Biochemist: The target is an Abortive infection protein-like C-terminal domain-containing protein from Alphaproteobacteria.

Its sequence: MLEATMRTILHEFGTSSVESLGFSELTSKCFVELGLQGSEAPKSAAEGKVRKMADYAKKIIIVANELRNLVGTGHGKVVGTEDELSSLDASMIASNGMILSAWLIRVAESRDPQESLV

The starting minibinder: MSESEEERRERRMERLVGRVAEIMAEEVKGWSEEGKEFFEEVADRLERTPLAKADRALRHLIRRFKKVLAES

Predicted starting complex, target first:
């Protein structure tokens, strides 16, 4: 769901060739486009903390994708294999995937695509 | 046209969620029945939380994803 969400957001903001991006590049480009990542100083201490939280969320997204690749499916729970996830860990990843997807949609919803012209 | 900014944002959110649901409809075709049942349980639990009641995007995303799972 996270991958689908990030591709959808980038397509909405006019990014071409979204289908050719690797997961790490997709995530970074989505976060830059949404203003969650950048080289400019934050405008306030509160904005600085929000950017730090977004950086942690990005790392969670990347590690979750690495876990998906290690268990070899990326399409639901895999049971009875050497690389099986526990039910608790699988539930945490699935729940966080949906929560973070909703968060990214809300960030995209609040952002005017025209504001990103600079 | 007298559509409020909130109505425009709601329609934009719904469009984004709908697009995600279309992609997920294709993706879930490759899932096991156990995987589908697991995600349906997770979605049901999240839908009942105060978080889903407060977050329209999460509520719409859960609803559309449950429909995708049911139709797969």
């Amino acid at each position: 769901m996270l991958e689908a969400t990030m591709r959808t957001i980038l397509h909405e903001f006019g990014t071409s060739s979204v289908e050719s991006l690797g997961f790490s590049e997709l995530t970074s480009k989505c976060f830059v486009e949404l203003g969650l990542q950048g080289s400019e100083a934050p405008k306030s201490a509160a904005e600085g903390k929000v950017r730090k939280m977004a950086d942690y969320a990005k790392k969670i997204i990347i590690v979750a994708n690495e876990l998906r690749n290690l268990v070899g499916t990326g399409h639901g729970k895999v049971v009875g294999t050497e690389d099986e996830l526990s039910s608790l860990d699988a539930s945490m990843i699935a729940s966080n995937g949906m929560i973070l997807s909703a968060w990214l949609i809300r960030v995209a919803e609040s952002r005017d695509p025209q504001e990103s012209l600079v | 046209m007298s559509e409020s900014e909130e109505e425009r944002r709601e329609r934009r959110m719904e469009r984004l969620v709908g697009r995600v649901a279309e992609i997920m409809a294709e993706e879930v075709k490759g899932w096991s029945e156990e995987g589908k049942e697991f995600f349906e349980e997770v979605a049901d639990r999240l839908e009942r939380t105060p978080l889903a009641k407060a977050d329209r995007a999460l509520r719409h995303l859960i609803r559309r994803f449950k429909k995708v799972l049911a139709e797969s």

Structural biologist: Every structure and outcome we discuss is computed, and none is measured.

Biochemist: How would you classify the predicted effect on binding of isoleucine 23 to arginine with glycine 35 to lysine?

Structural biologist: Increased, so both carry forward. Arg23 keeps isoleucine's contact with target Ala4, reaches Arg7, hydrogen-bonds to Thr8 and forms a salt bridge with Glu19. Position 35 has no steady contact either way, making arginine the likelier contributor.

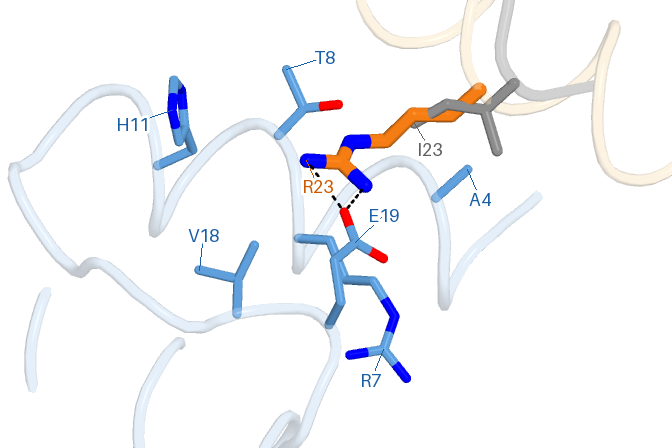
Isoleucine 23 to arginine, old side chain gray and new orange, with target residues including Thr8 and Glu19 in blue. Dashes in these pictures mark polar contacts in a single prediction; the text goes by what most predictions agree on, which may be fewer bonds.

Biochemist: Would valine 42 to methionine with leucine 61 to histidine be a gain or a loss?

Structural biologist: A large predicted loss. Met42 trades target Ser91 and Ser95 for Met98. His61 keeps leucine's target neighbors, Met1, Ser101, Ala102 and Ile105, but a polar ring may suit that mostly hydrophobic patch poorly. Either substitution could be responsible.

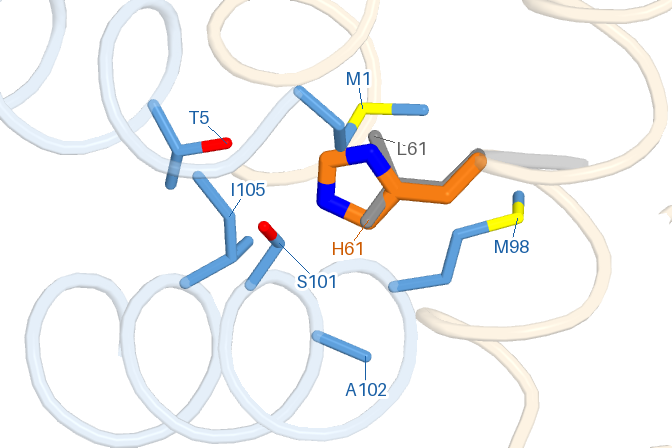
Leucine 61 to histidine, with target Met1, Ala102 and Ile105.

Biochemist: If the best design so far acquires valine 42 to isoleucine and arginine 56 to valine, where does predicted binding move?

Structural biologist: Probably nowhere, so neither is kept. Ile42 retains target Ser91, Ala94 and Ser95 and adds Met98, suggesting room for another carbon. Arg56 has no steady partner, and Val56 only grazes target Arg106.

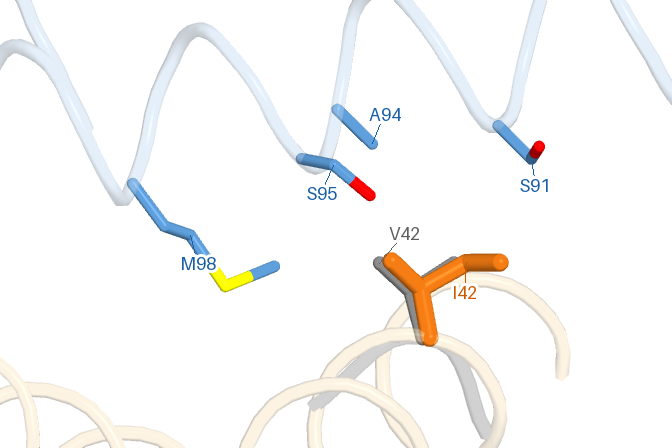
Valine 42 to isoleucine, with target Ala94, Ser95 and Met98.

Biochemist: Tighter or looser after valine 17 to asparagine and leucine 46 to lysine?

Structural biologist: Much looser, as modelled. Leu46 rests against target Met98 and Ile99; lysine hydrogen-bonds to Ser95 but leaves Ile99, probably a poor exchange that brings charge onto a hydrophobic surface. Either residue at 17 just brushes target Ile105.

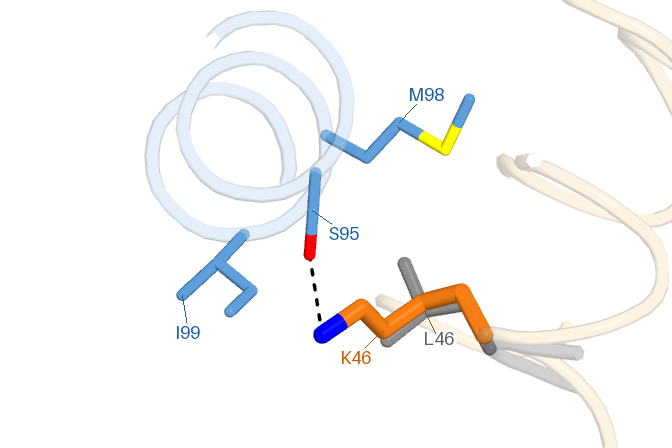
Leucine 46 to lysine, with target Ser95, Met98 and Ile99.

Biochemist: Is binding increased, decreased or unchanged by valine 42 to alanine with leucine 51 to arginine?

Structural biologist: Decreased, in the prediction. Ala42 seems too short to replace valine's packing around target Ala94, and Arg51 loses most of leucine's contact with target Ile99.

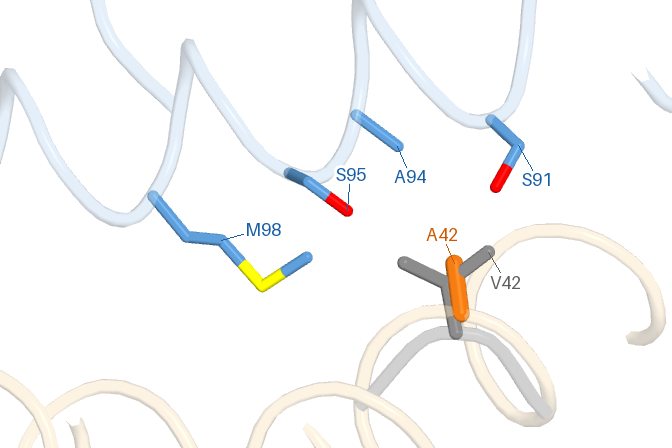
Valine 42 to alanine, with target Ser91, Ala94 and Met98.

Biochemist: A gain or a loss from arginine 23 to leucine with lysine 35 to glutamate?

Structural biologist: A large computed loss. Leu23 keeps only target Ala4, giving up Arg7, Thr8 and Glu19. Glu35 gains a hydrogen bond to target Thr73, which apparently cannot make up for arginine's polar network.

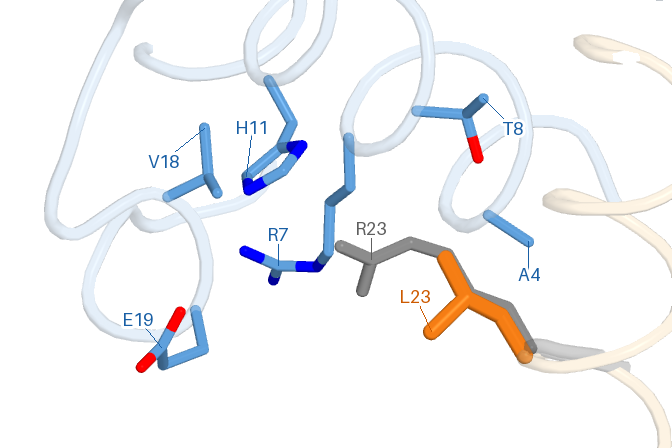
Arginine 23 to leucine, with target Ala4, Thr8 and Glu19.

Biochemist: Suppose we add leucine 51 to lysine and arginine 56 to serine. Which way does binding go?

Structural biologist: It is expected to stay flat. Lys51 largely lets go of target Ile99, and Ser56 skims target Arg106. Leu51 thus looks dispensable, which points toward Ala42 as the trouble in the earlier pair.

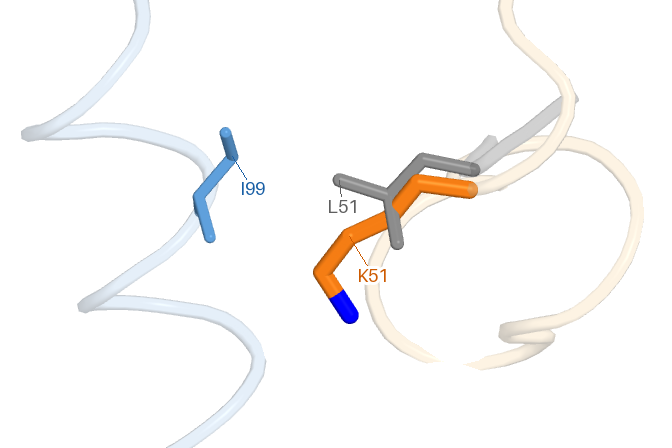
Leucine 51 to lysine, with target Ile99.

Biochemist: Tighter or looser with alanine 57 to leucine and leucine 58 to alanine?

Structural biologist: Far looser, by prediction. Beforehand, Ala57 sits against target Ala102 and Arg106, while Leu58 covers target Met98, Ile99 and Ala102. The swap might crowd one site and hollow out the other, but this candidate cannot be placed reliably, so its contacts are unknown.

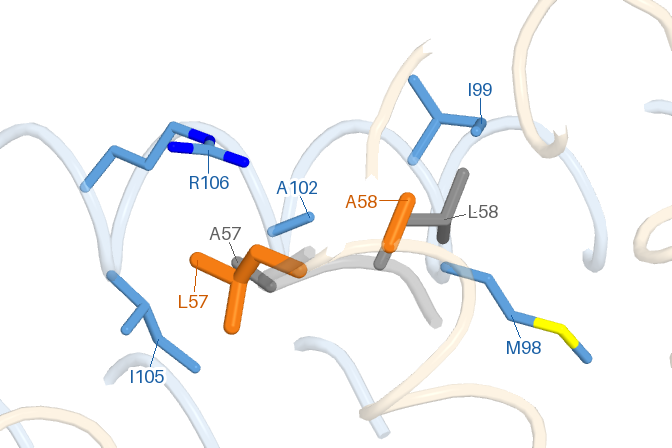
Alanine 57 to leucine and leucine 58 to alanine, with target Met98, Ala102 and Arg106.

Biochemist: How would you classify arginine 9 to lysine with lysine 35 to asparagine?

Structural biologist: Predicted binding is essentially unchanged. Lys9 preserves the positive charge against target Glu109. Asn35, like lysine, finds no lasting partner, further suggesting that Arg23 drives the first candidate's gain.

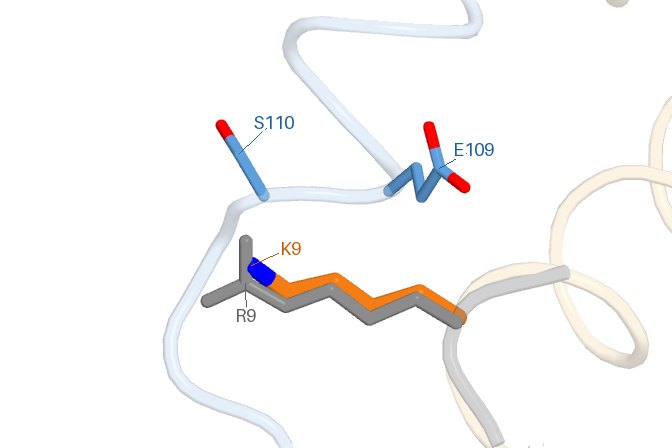
Arginine 9 to lysine, with target Glu109 and Ser110.

Biochemist: Would valine 20 to isoleucine with lysine 35 to serine be a gain or a loss?

Structural biologist: A predicted loss. Ile20 keeps target Ala4, Thr5 and Thr8 and adds Ile105, which binder Leu16 releases. Ser35 makes no steady contact. These changes don't readily explain the decline.

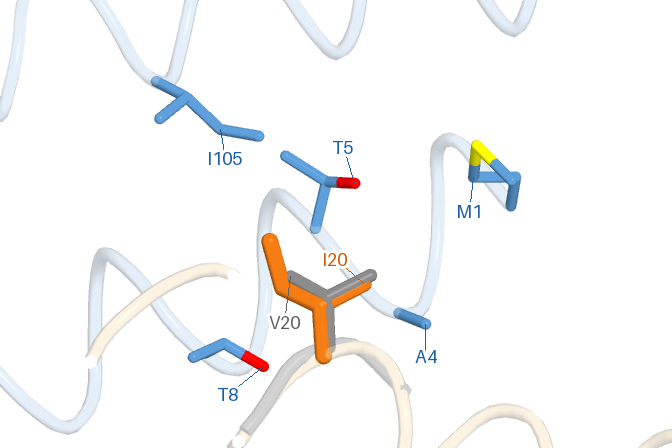
Valine 20 to isoleucine, with target Ala4, Thr8 and Ile105.

Biochemist: Where would glutamate 27 to glutamine and phenylalanine 38 to glutamate send modelled binding?

Structural biologist: Downward, most likely. Phe38 lies across target Ala90 and Ser91, whereas Glu38 hardly reaches Ala90, so the ring's broad surface is probably missed. Position 27 swaps a faint contact with target Arg68 for one with Ala4.

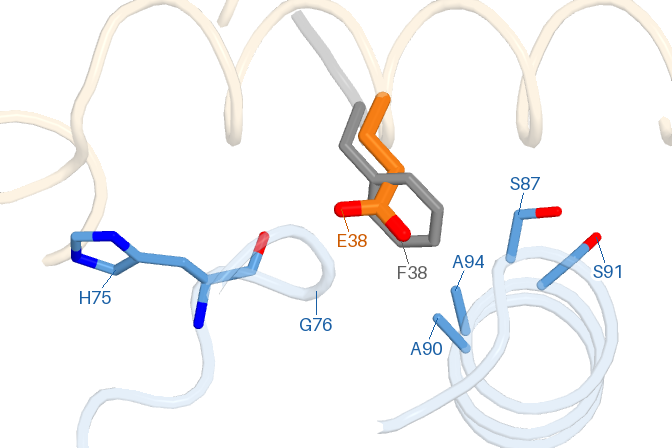
Phenylalanine 38 to glutamate, with target Ala90 and Ser91.

Biochemist: Tighter or looser after arginine 12 to leucine and arginine 56 to proline?

Structural biologist: Tighter, as predicted, making this the best design so far. Leu12 gives up a salt bridge to target Glu12 and hydrogen bonds to the target backbone, and simply lies against Glu12 and Asp112. Pro56 scarcely meets target Arg106, but may steady the start of its own helix. Binder Met13 also gains target Ile105. Neither substitution can take sole credit.

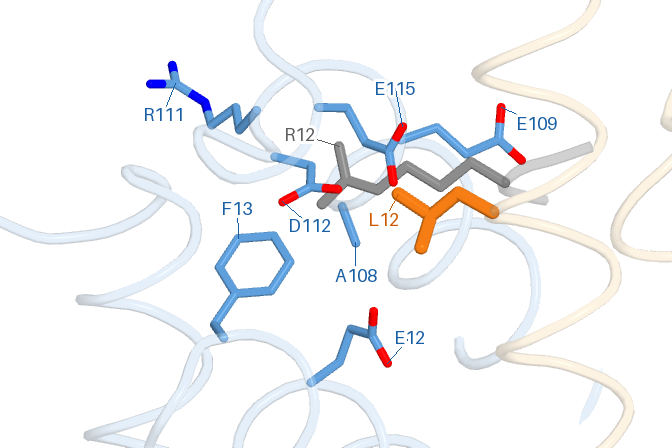
Arginine 12 to leucine, with target Glu12, Glu109 and Asp112.

Biochemist: Increased, decreased or unchanged with arginine 19 to tyrosine and alanine 57 to tyrosine?

Structural biologist: Computed binding is decreased. Tyr57 adds target Ile105 and a hydrogen bond to Glu109, while position 19 moves from target Thr8 to Glu12. Binder Leu12, Met13 and Leu16 all lose contacts, so the rings may disturb how the first helix sits.

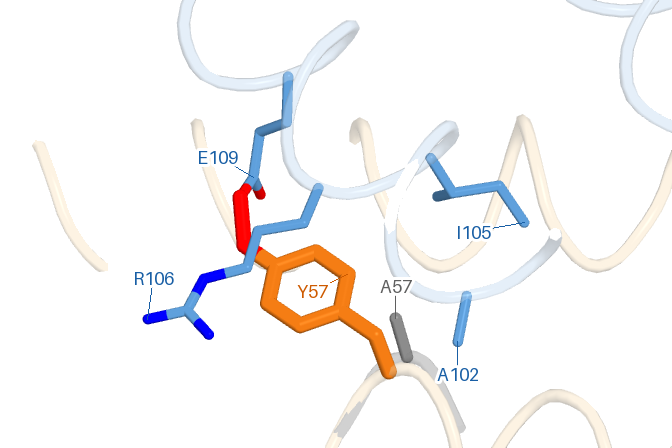
Alanine 57 to tyrosine, with target Ile105, Arg106 and Glu109.

Biochemist: Is arginine 8 to aspartate with arginine 11 to serine a gain or a loss?

Structural biologist: Neither one, in the prediction. Asp8 drops arginine's contact with target Glu115, and position 11 has no stable partner before or after. Both seem peripheral.

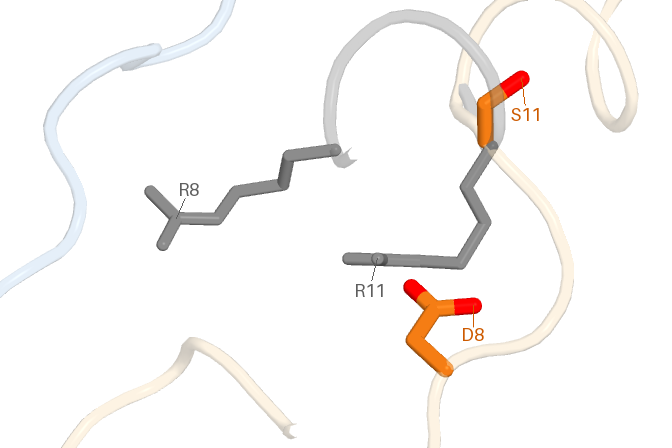
Arginine 8 to aspartate and arginine 11 to serine, with the old binder overlaid on the new pose and no target residue close enough to draw.

Biochemist: If the design acquires glutamate 5 to phenylalanine and arginine 9 to tyrosine, which way does predicted binding move?

Structural biologist: Most likely downward. Position 5 stays unengaged, and Tyr9 loses arginine's contact with target Glu109. Since lysine is tolerated there, positive charge may matter.

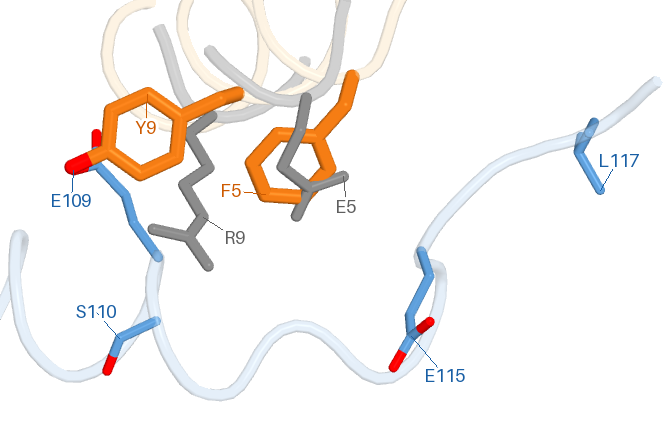
Arginine 9 to tyrosine and glutamate 5 to phenylalanine, with target Glu109 and Glu115.

Biochemist: Tighter or looser after valine 20 to isoleucine and phenylalanine 39 to glutamate?

Structural biologist: Tighter, as modelled, and both are kept. Ile20 again reaches target Ile105, while Glu39 mostly withdraws from target Ala94. Binder Leu16 gains target Ile9, and binder Val42 gains target Met98. Because Ile20 also appears in a losing candidate, the benefit may depend on Glu39 or the substitutions adopted in between.

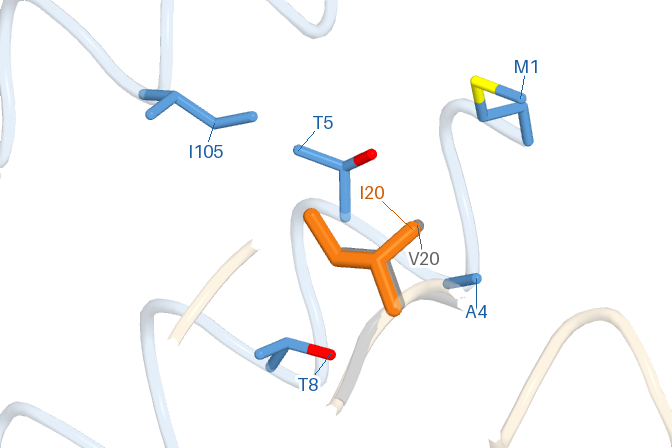
Valine 20 to isoleucine, with target Thr5, Thr8 and Ile105.

Biochemist: How would you classify arginine 15 to alanine with arginine 23 to tyrosine?

Structural biologist: Predicted binding is decreased. Ala15 loses the salt bridge to target Glu12, and Tyr23 replaces the one to target Glu19 with a hydrogen bond. Both glutamates appear to prefer a positive partner.

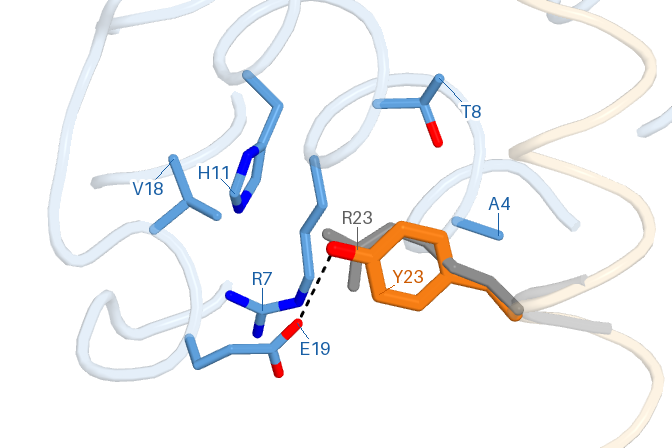
Arginine 23 to tyrosine, with target Arg7, Thr8 and Glu19.

Biochemist: A gain or a loss from arginine 15 to tyrosine with glutamate 39 to tryptophan?

Structural biologist: A computed loss. Trp39 gains packing against target Ala94 and Met98, but Tyr15 offers target Glu12 a hydrogen bond in place of a salt bridge, and binder Glu27 loses its bridge to target Arg68. The lost charge pairs may outweigh the packing.

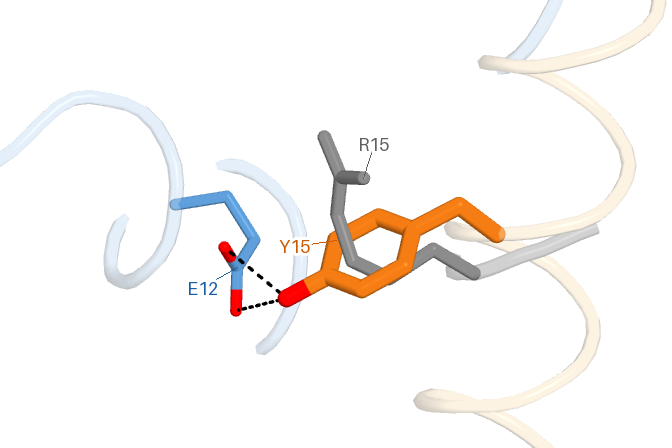
Arginine 15 to tyrosine, with target Glu12.

Biochemist: Where would binding move with isoleucine 20 to phenylalanine and alanine 57 to lysine?

Structural biologist: Sharply downward, by prediction. Phe20 picks up target Met1 but loses Thr8 and Ile105. Lys57 forms a salt bridge with target Glu109 but abandons Ala102, Ile105 and Arg106. Both may be too large for their sites.

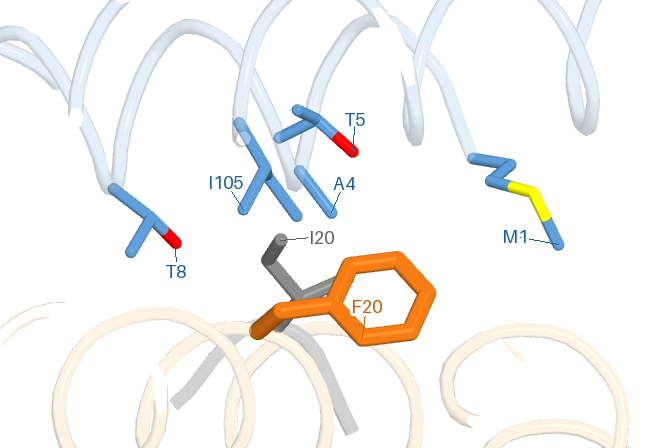
Isoleucine 20 to phenylalanine, with target Met1, Thr8 and Ile105.

Biochemist: Which design is best overall?

Structural biologist: The one that has acquired Leu12, Ile20, Arg23, Lys35, Glu39 and Pro56. It is predicted to bind far better than the start, with a confidently modelled interface.

Its sequence: MSESEEERRERLMERLVGRIAERMAEEVKGWSEEKKEFEEEVADRLERTPLAKADPALRHLIRRFKKVLAES

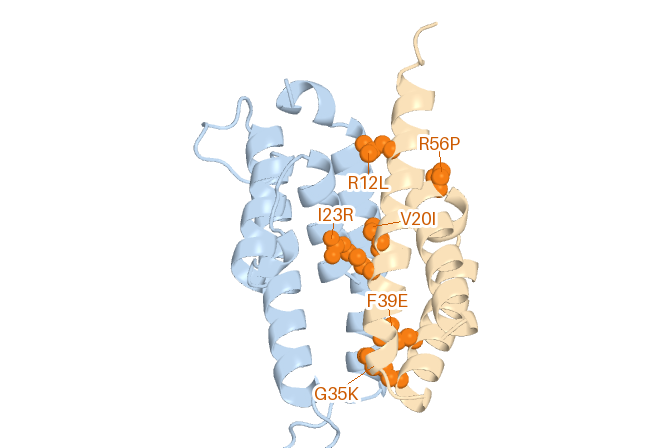
The final complex, target pale blue and binder pale orange, with side chains that differ from the start as orange spheres.

Biochemist: What does this target want from a binder?

Structural biologist: The predictions favor hydrophobic coverage of the target helix running through Ala94, Met98, Ile99, Ala102 and Ile105. On the binder, that means valine or isoleucine at 42, leucines at 46, 58 and 61, and a small alanine at 57. Valine or isoleucine at 20 and phenylalanine at 38 extend the packing, as do the untested Met24 and Phe65.

Around this core, they favor positive side chains facing target glutamates: Arg23 for Glu19, Arg15 for Glu12, and arginine or lysine at 9 for Glu109. Position 12 is an exception, where leucine, paired with Pro56, does better than arginine.

They disfavor polar residues at binder positions 46 and 61, bulk at 57, a ring at 20, and alanine at 42 or 58, even when the candidate gains a hydrogen bond or salt bridge. Because the substitutions come in pairs, each single-position preference remains an inference.